# An antibody Fv against the helical face of an Acinetobacter LprI-domain protein

The binder covers a mostly helical surface, with a stretch rich in lysine and arginine beside a group of aromatic, aliphatic and acidic side chains. This surface belongs to a lysozyme inhibitor LprI N-terminal domain-containing protein from Acinetobacter.

Target sequence: MISAQAAAIAQQGYSETYTRCINHAYGQTEVLQKCVDQELKQHKKRLKKSYRDYYKVSGQHQANVIQQYELWERRVQSQCYTAMDNQFGRLQQSRCILAQVIEQANYYGTRYIP

Starting antibody Fv: VH: QVQLVQSGAEVKKPGSSVKVSCKASGGSISDFAISWVRQAPGQGLEWMGWIDAEDGATNYAQKFQGRVIITADESSNTAYMELNSLKSEDTAVYYCAKINDDDSDPSDSVFTFYLDIWGQGTMVTVSS VL: DIVLTQTPLSLPVSLGDQASISCRSSQSHLSLADLKRRHWYLQKPGQSPKLLIYKLSNRASGVPDRFSGSGSGTDFTLKISRVEAEDLGVYFCSQNDVTFTVTFGAGTKLELK

Here is the predicted structure of the unmutated complex.
């Protein structure tokens, strides 16, 4: 499915648009949150498509692919979601989710069907 | 605001095919998926499938697999649903609907989608 | 293959009543993520369905706050605190899954006594 070049690109992960957004936020939590939201939206779209493409070509392994995706969802919730209900907590949760989404999209993009 | 306008009512004979169109305005169909849902008279809603016009990916309900073909034409901003080998049980109103999966909520890693904009419906009657 | 069971199928009310509509999923829900795949639609007489509640509890644009959604486990519920004439119609629960399929309940007709 995905070449070694695509795997290297996937490890880098974050867009130039995101980097510029972060650099212009000057540490302001509300602006940082918007940067993360924009980046997450793009990578959630990428993850959805890469998971769907992976699922569709998995043949007899399809049930396992579905199970592994559901486990990933639960892992993100246990690792990233916080009870802290303030701007800082929401930002940290969003950053954690963004990193996990990028990593998972990269995983689907670089895996070969056994 | 996106709007979906569907083609007009159709009367068909058993064994024939119908192709219903769904034209989008106020937005490009390359930016969202289109779902098709039908409703037989006096009955509930039945999901048929969807298309993502950007990459042509489709997903069909198992009941309609092999009989339904969902397509999109980006140049006319129109999605289509074709149902083949019609039977009297296919008499229904056919709706297209925009899938919303644009969730920017940073507290939410979950993929979900829902049908936020619906077309006006197209009555298809299958009778001898 | 998820089945959504709505109860009741018909709900006669007087204006001003509180109304409650239930939906039960055949799917075993071990994850809170699955709750966010649950939605409600309203179809008024002679109209197309309209989105009412998405992701379990979020009201769609223009939906008054007398509508609320909630749920846990296999069950989710739509409540109307004070029914108005414009609320009459058929309510459908819905769920999508991780394979991007959609399921609807059979519908609950909210109607005047």

None of these binders has been made or assayed; structures and binding outcomes alike are computed. Numbering runs sequentially along each chain, without an antibody scheme. Binder residues are marked heavy-chain or light-chain, and unmarked residues are the target's. Each round alters the reference, the best design so far.

## The rim around the heavy-chain CDR3

Do heavy-chain E54D and light-chain A33S strengthen or weaken the complex? They are predicted to do neither, so neither is kept. Heavy-chain Glu54 forms salt bridges with target Lys45 and Lys49, while the shorter aspartate reaches only Lys49. The hydroxyl of light-chain Ser33 allows a hydrogen bond to target Gln77, which alanine only grazes. The loss and gain may offset each other.

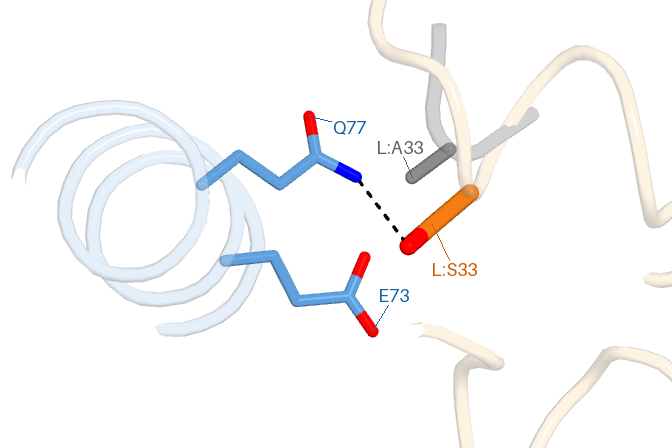
Light-chain A33S beside target Glu73 and Gln77, with the old side chain gray, the new one orange and target residues blue. In every panel, a dashed line is a polar contact in that particular model; a bond that most other predictions lack is treated as absent in the text.

Would you expect heavy-chain T58S with light-chain L30P and F100S to help the binder engage? No, modelled engagement seems unaffected, and the reference stands. Heavy-chain position 58 loses its backbone hydrogen bond with target Lys56, and light-chain position 100 no longer rests against Lys48 and Tyr51. New contacts may compensate: heavy-chain Val110 meets Leu47, and light-chain His29 gains a backbone hydrogen bond with Arg74.

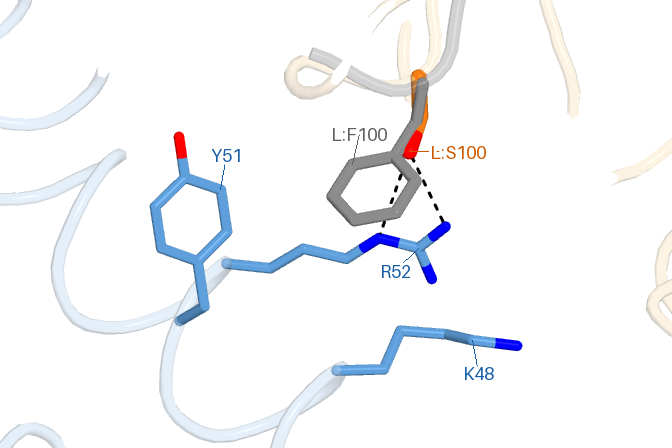
Light-chain F100S with target Lys48, Tyr51 and Arg52.

## The tip of the heavy-chain CDR3

What happens to binding with heavy-chain D108V and V110N? Predicted binding stays level, and both are set aside. Heavy-chain position 108 trades a backbone hydrogen bond with target Lys44 for nonpolar contact with Val76, while heavy-chain Asn110 hydrogen-bonds to Tyr69. The exchange appears roughly even.

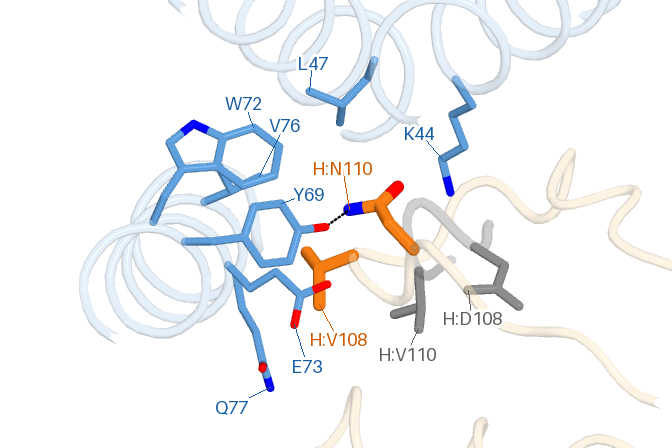
Heavy-chain D108V and V110N near target Lys44, Tyr69 and Val76, with the old binder overlaid on the new pose.

What do heavy-chain S109D and light-chain L30I do to affinity? They leave computed affinity about unchanged and are dropped. Heavy-chain Asp109 gives up serine's backbone hydrogen bond with target Tyr81 and sits near the similarly charged Glu73. Light-chain position 30 loses only a faint touch on Arg74. Fresh packing, of heavy-chain Ser107 against Tyr81 and heavy-chain Val110 against Leu47, may cover the cost.

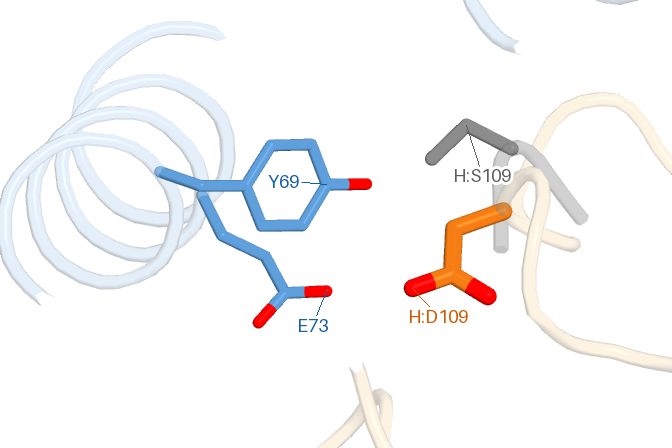
Heavy-chain S109D near target Tyr69 and Glu73, with the old binder overlaid on the new pose.

Do heavy-chain D101S and S107L leave binding unchanged? No, predicted binding goes down, and the reference holds. Heavy-chain Asp101 pairs with target Lys48, a salt bridge that serine cannot make. Heavy-chain Leu107 leans on Trp72, but the backbone hydrogen bonds with Tyr81 and Gln93 disappear. The lost polar contacts plausibly outweigh the new packing, though either change could be responsible.

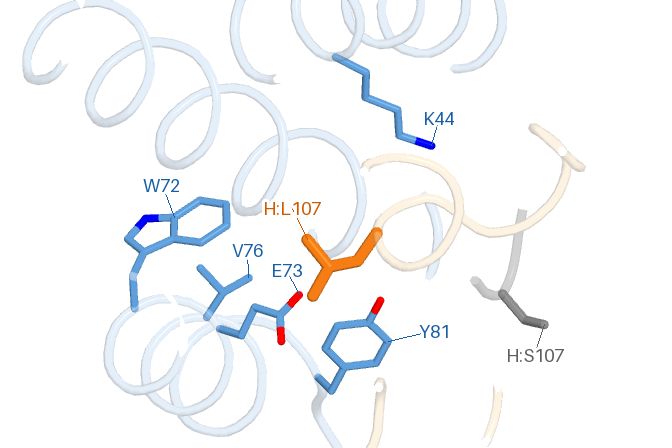
Heavy-chain S107L near target Trp72, Val76 and Tyr81, with the old binder overlaid on the new pose.

True or false: heavy-chain D52N and S107T alter binding very little? True, by prediction, so the starting design remains the reference. Heavy-chain Asp52 only brushes target Lys49 here, so its charge may be easy to spare. Heavy-chain Thr107, still small and polar, loses the bond with Gln93 but keeps the one with Tyr81 and lies against that residue.

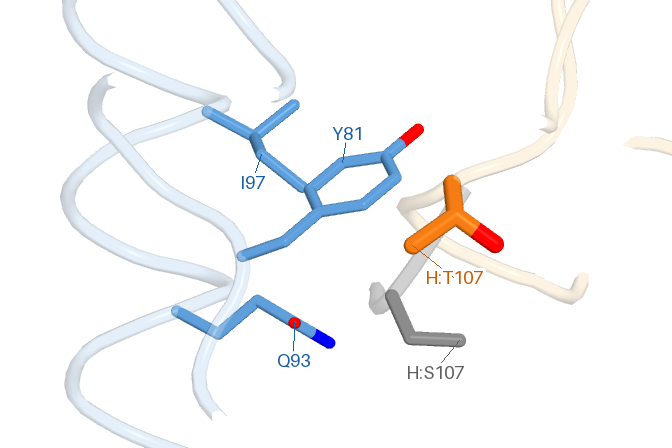
Heavy-chain S107T with target Tyr81, Gln93 and Ile97.

## Along the lysine-rich helix

Do heavy-chain A33D, D103L and F111L strengthen or weaken the complex? They strengthen it in the model, and this design becomes the reference. Heavy-chain Asp33 forms a salt bridge with target Lys48 where alanine has no lasting contact. Heavy-chain Leu103 lies along Lys44 and Lys45, whereas aspartate only skims Lys44. Heavy-chain Leu111 keeps phenylalanine's contacts except Lys44, and heavy-chain Asp52 now pairs with Lys49 and Arg52.

A lysine offers both a charged tip and a hydrocarbon stem. This design seems to use both, although no single change can take the credit.

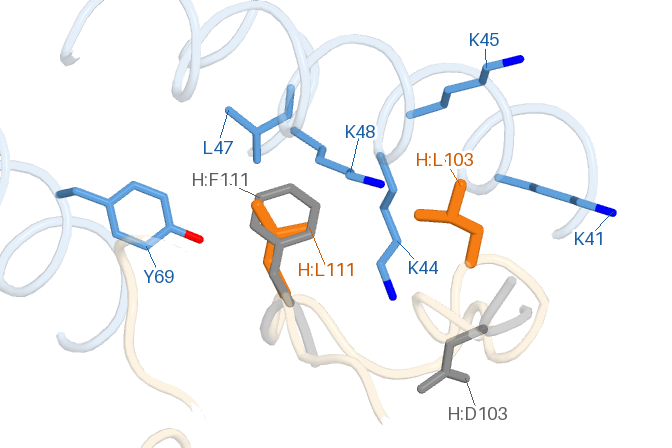
Heavy-chain F111L and D103L with target Lys44, Lys45, Leu47, Lys48 and Tyr69.

Would you expect heavy-chain D52E and L103V with light-chain F100P to help? No, they are expected to hinder engagement and are discarded. The longer heavy-chain Glu52 pairs with target Lys56 instead of Lys49 and Arg52. Heavy-chain Val103 holds Lys44 but misses Lys45, and light-chain Pro100 loses the ring's contacts with Lys48 and Tyr51. Heavy-chain Asp33 and Glu54 also lose their salt bridges, suggesting a wider disturbance of the charge network.

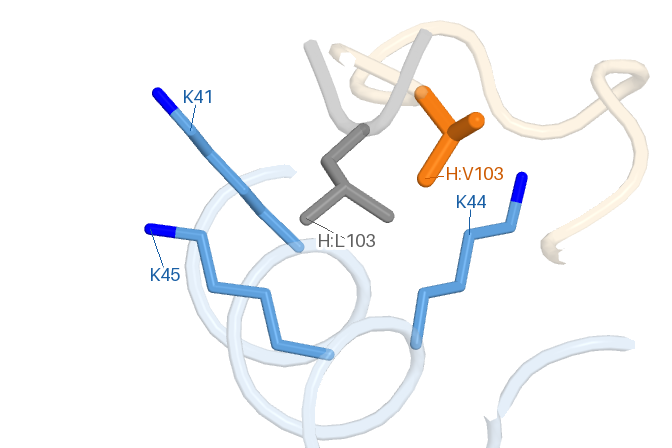
Heavy-chain L103V with target Lys41, Lys44 and Lys45.

What happens with heavy-chain L111F plus light-chain L35R and D97S? Computed binding stays about level, so the reference is retained. Heavy-chain position 111 still touches target Tyr69, exchanging Leu47 and Lys48 for Tyr51, and either hydrophobic residue seems acceptable in this setting. Neither light-chain position makes lasting contact before or after.

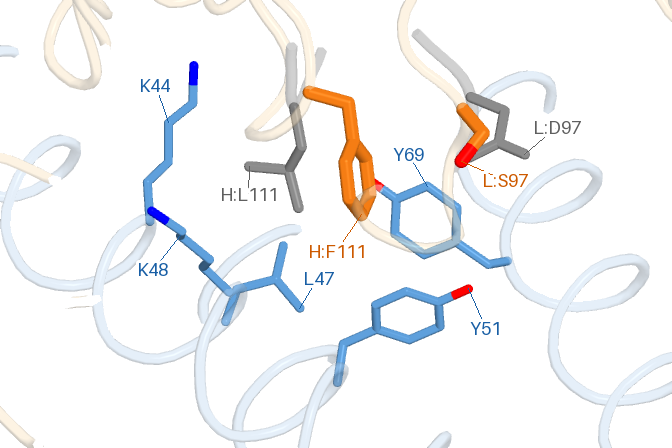
Heavy-chain L111F and light-chain D97S with target Leu47, Lys48, Tyr51 and Tyr69.

## The Trp72 patch and nearby lysines

What do heavy-chain D108P and light-chain D34Q and T99P do to affinity? They raise predicted affinity, and all three enter the reference. Heavy-chain Asp108 hydrogen-bonds with target Lys44 and Tyr81, whereas proline nestles among Trp72, Val76, Tyr81 and Ile97. A compact, uncharged ring plausibly suits this hydrophobic patch, and covers more of it than valine does in the earlier round.

Light-chain Gln34 removes a negative charge near target Glu73, and light-chain Pro99 adds Tyr51 to threonine's contacts with Tyr55 and Ile66. Any of these could contribute.

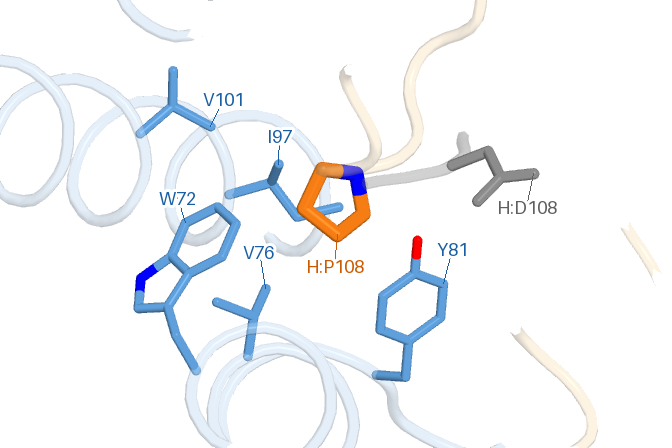
Heavy-chain D108P among target Trp72, Val76, Tyr81 and Ile97, with the old binder overlaid on the new pose.

Do heavy-chain L103Y and L111F with light-chain N58K leave binding unchanged? No, predicted binding falls sharply, and none is kept. Heavy-chain Tyr103 adds target Lys41 and Lys48 to leucine's contacts, heavy-chain Phe111 keeps Tyr51 and Tyr69, and light-chain position 58 stays off the target. Elsewhere, heavy-chain Trp50, Glu54 and Asp55 let go of Arg52, Lys45 and Lys49 respectively. The larger rings may displace the neighbouring loop, but their own contacts do not explain the drop.

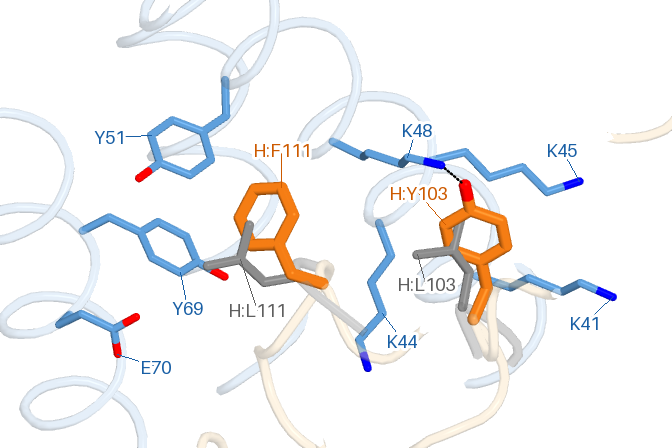
Heavy-chain L103Y and L111F with target Lys41, Lys44, Lys45, Lys48, Tyr51 and Tyr69.

True or false: heavy-chain E54Y, D102Q and P108R make little difference? False; modelled binding deteriorates greatly, and the reference stays. Heavy-chain Tyr54 touches target Lys45 but cannot replace the salt bridges with Lys45 and Lys49. Heavy-chain Arg108 leaves the hydrophobic patch and scarcely reaches Glu73. Heavy-chain position 102 loses only a glancing contact with Lys44, so the other two changes look the likelier causes.

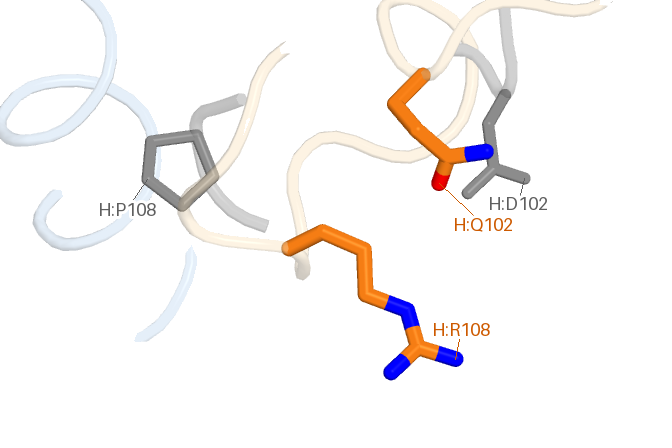
Heavy-chain P108R and D102Q, with the old binder overlaid on the new pose and no target residue in drawing range.

## The charge network and the CDR3 flanks

Do heavy-chain D52S, E54D and S107F strengthen or weaken the complex? They are predicted to weaken it and are dropped. Heavy-chain Ser52 forfeits the salt bridges with target Lys49 and Arg52, and heavy-chain Asp54 again misses Lys45. Heavy-chain Phe107 gains contact with Gln77 and Tyr81, while heavy-chain Pro108 loses Tyr81. Removing the charge at heavy-chain position 52, tolerated earlier, may matter now that it has partners.

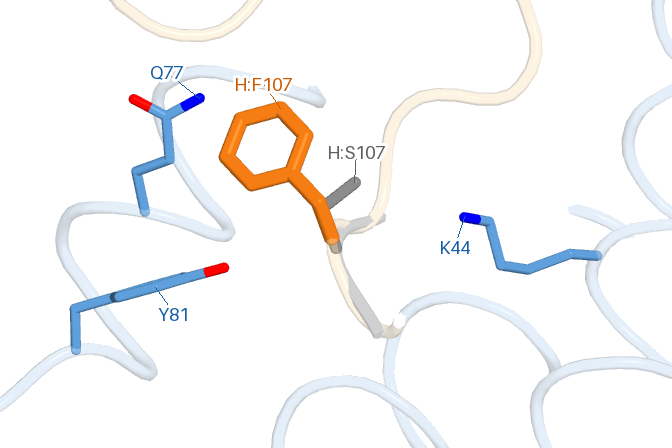
Heavy-chain S107F with target Lys44, Gln77 and Tyr81.

Would you expect heavy-chain L103Y, P108D and L111F to help? No, they are predicted to hinder engagement severely, and the reference stands. Heavy-chain Asp108 exchanges the whole hydrophobic patch for a backbone hydrogen bond with target Lys44. Heavy-chain Tyr103 adds Lys41, and heavy-chain Phe111 keeps leucine's partners. Those two aromatic changes also accompany a steep fall with the proline intact, so its removal cannot take all the blame.

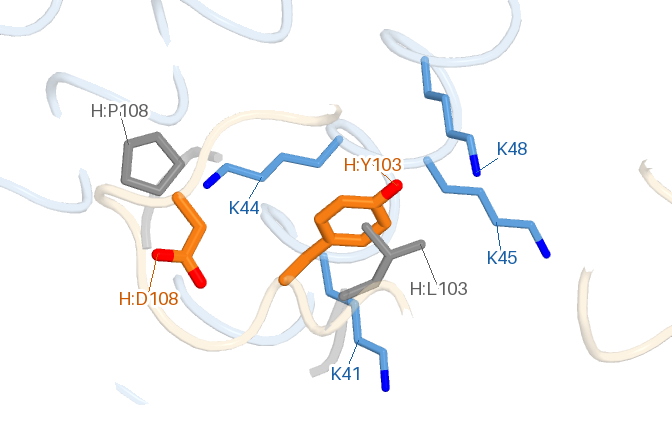
Heavy-chain P108D and L103Y near target Lys41, Lys44, Lys45 and Lys48, with the old binder overlaid on the new pose.

What happens when the binder carries heavy-chain L103D and light-chain F100P? Predicted binding deteriorates steeply, and both are rejected. Heavy-chain Asp103 gains a salt bridge with target Lys44 but surrenders leucine's packing along Lys44 and Lys45. Light-chain Pro100 loses Lys48, Tyr51 and Arg52, and heavy-chain Pro108 slips off Ile97. A new charge pair apparently cannot repay so much lost packing.

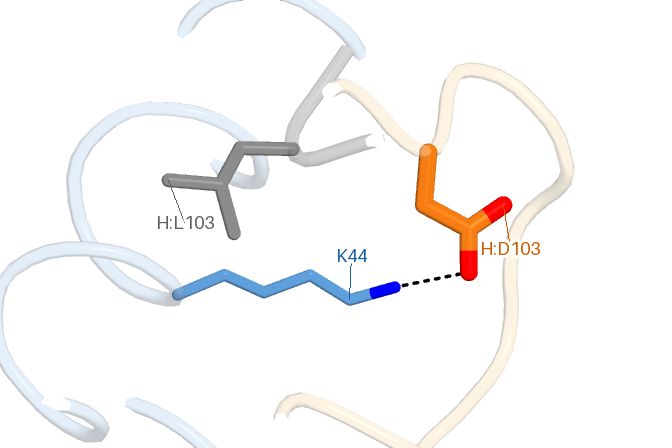
Heavy-chain L103D beside target Lys44, with the old binder overlaid on the new pose.

What do heavy-chain L111V and light-chain D97S do to affinity? They raise it in the prediction, giving a new reference. Heavy-chain Val111 touches target Tyr51 and Tyr69 just as leucine does, and light-chain position 97 has no stable contact either way. Heavy-chain Leu103 now also reaches Lys48. The contacts explain little here: the smaller valine may allow a closer fit, or losing an acid may ease repulsion from Glu70, although an earlier round containing light-chain D97S shows no gain.

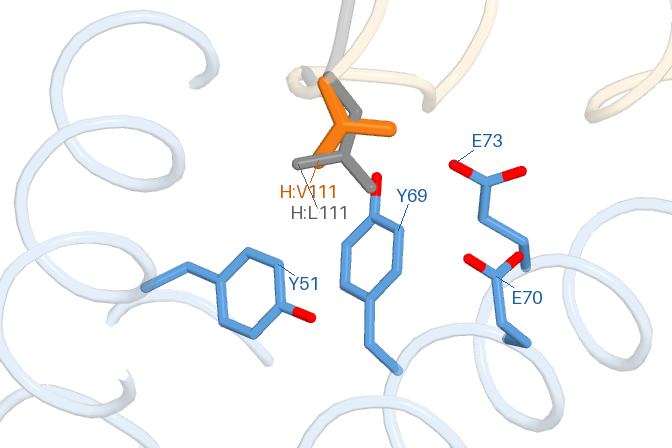
Heavy-chain L111V with target Tyr51, Tyr69, Glu70 and Glu73.

Do heavy-chain E54Y, D55V and S109H leave binding unchanged? No, computed binding goes far down, and none is carried forward. Heavy-chain Glu54 bridges target Lys45 and Lys49, and heavy-chain Asp55 bridges Lys49 and Arg52, but neither replacement holds any contact. Heavy-chain His109 preserves serine's hydrogen bonds with Lys44 and Glu73, which points to the missing acids as the probable cause.

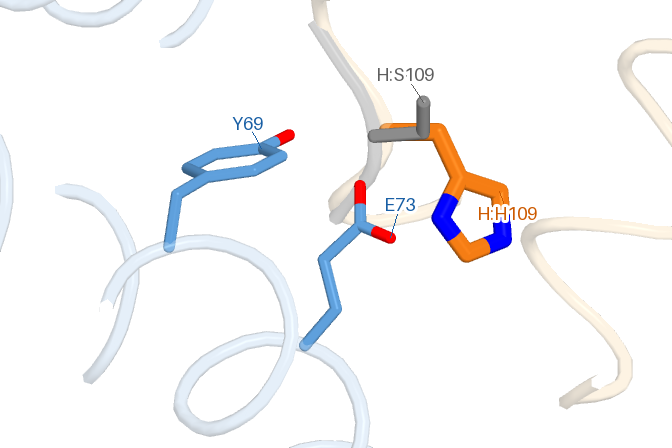
Heavy-chain S109H with target Tyr69 and Glu73.

## The whole interface

The best design carries heavy-chain A33D, D103L, D108P and F111V with light-chain D34Q, D97S and T99P. It is predicted to bind far better than the start, and its interface is modelled with confidence.

Its sequence: VH: QVQLVQSGAEVKKPGSSVKVSCKASGGSISDFDISWVRQAPGQGLEWMGWIDAEDGATNYAQKFQGRVIITADESSNTAYMELNSLKSEDTAVYYCAKINDDLSDPSPSVVTFYLDIWGQGTMVTVSS VL: DIVLTQTPLSLPVSLGDQASISCRSSQSHLSLAQLKRRHWYLQKPGQSPKLLIYKLSNRASGVPDRFSGSGSGTDFTLKISRVEAEDLGVYFCSQNSVPFTVTFGAGTKLELK

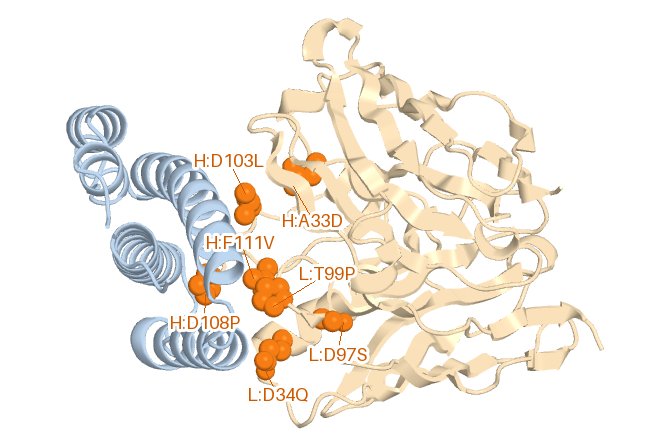
The final complex, with the target pale blue, the binder pale orange and side chains that differ from the start as orange spheres.

The predictions favor acids facing the target's basic helix. Heavy-chain Asp33 and Asp101 pair with target Lys48, while heavy-chain Asp52, Glu54 and Asp55 share target Lys45, Lys49 and Arg52. Opposite the acidic Glu70 and Glu73, the favored design places neutral light-chain Gln34 and positive light-chain Arg37.

They also favor modestly sized nonpolar side chains: heavy-chain Leu103 along the lysine stems, heavy-chain Pro108 in the Trp72 patch, heavy-chain Val110 and Val111 against target Tyr69, and light-chain Pro99 against Tyr51, Tyr55 and Ile66. Light-chain Phe100 adds a ring over Tyr51 and Arg52.

Because every round combines changes, the cautions are inferences. In the heavy chain, the predictions argue against removing paired acids, putting a charge at position 108, replacing Leu103 with tyrosine, valine or aspartate, and placing a bulky residue at position 107. In the light chain, they argue against proline at position 100. Overall, they favor added packing that leaves the salt-bridge network intact.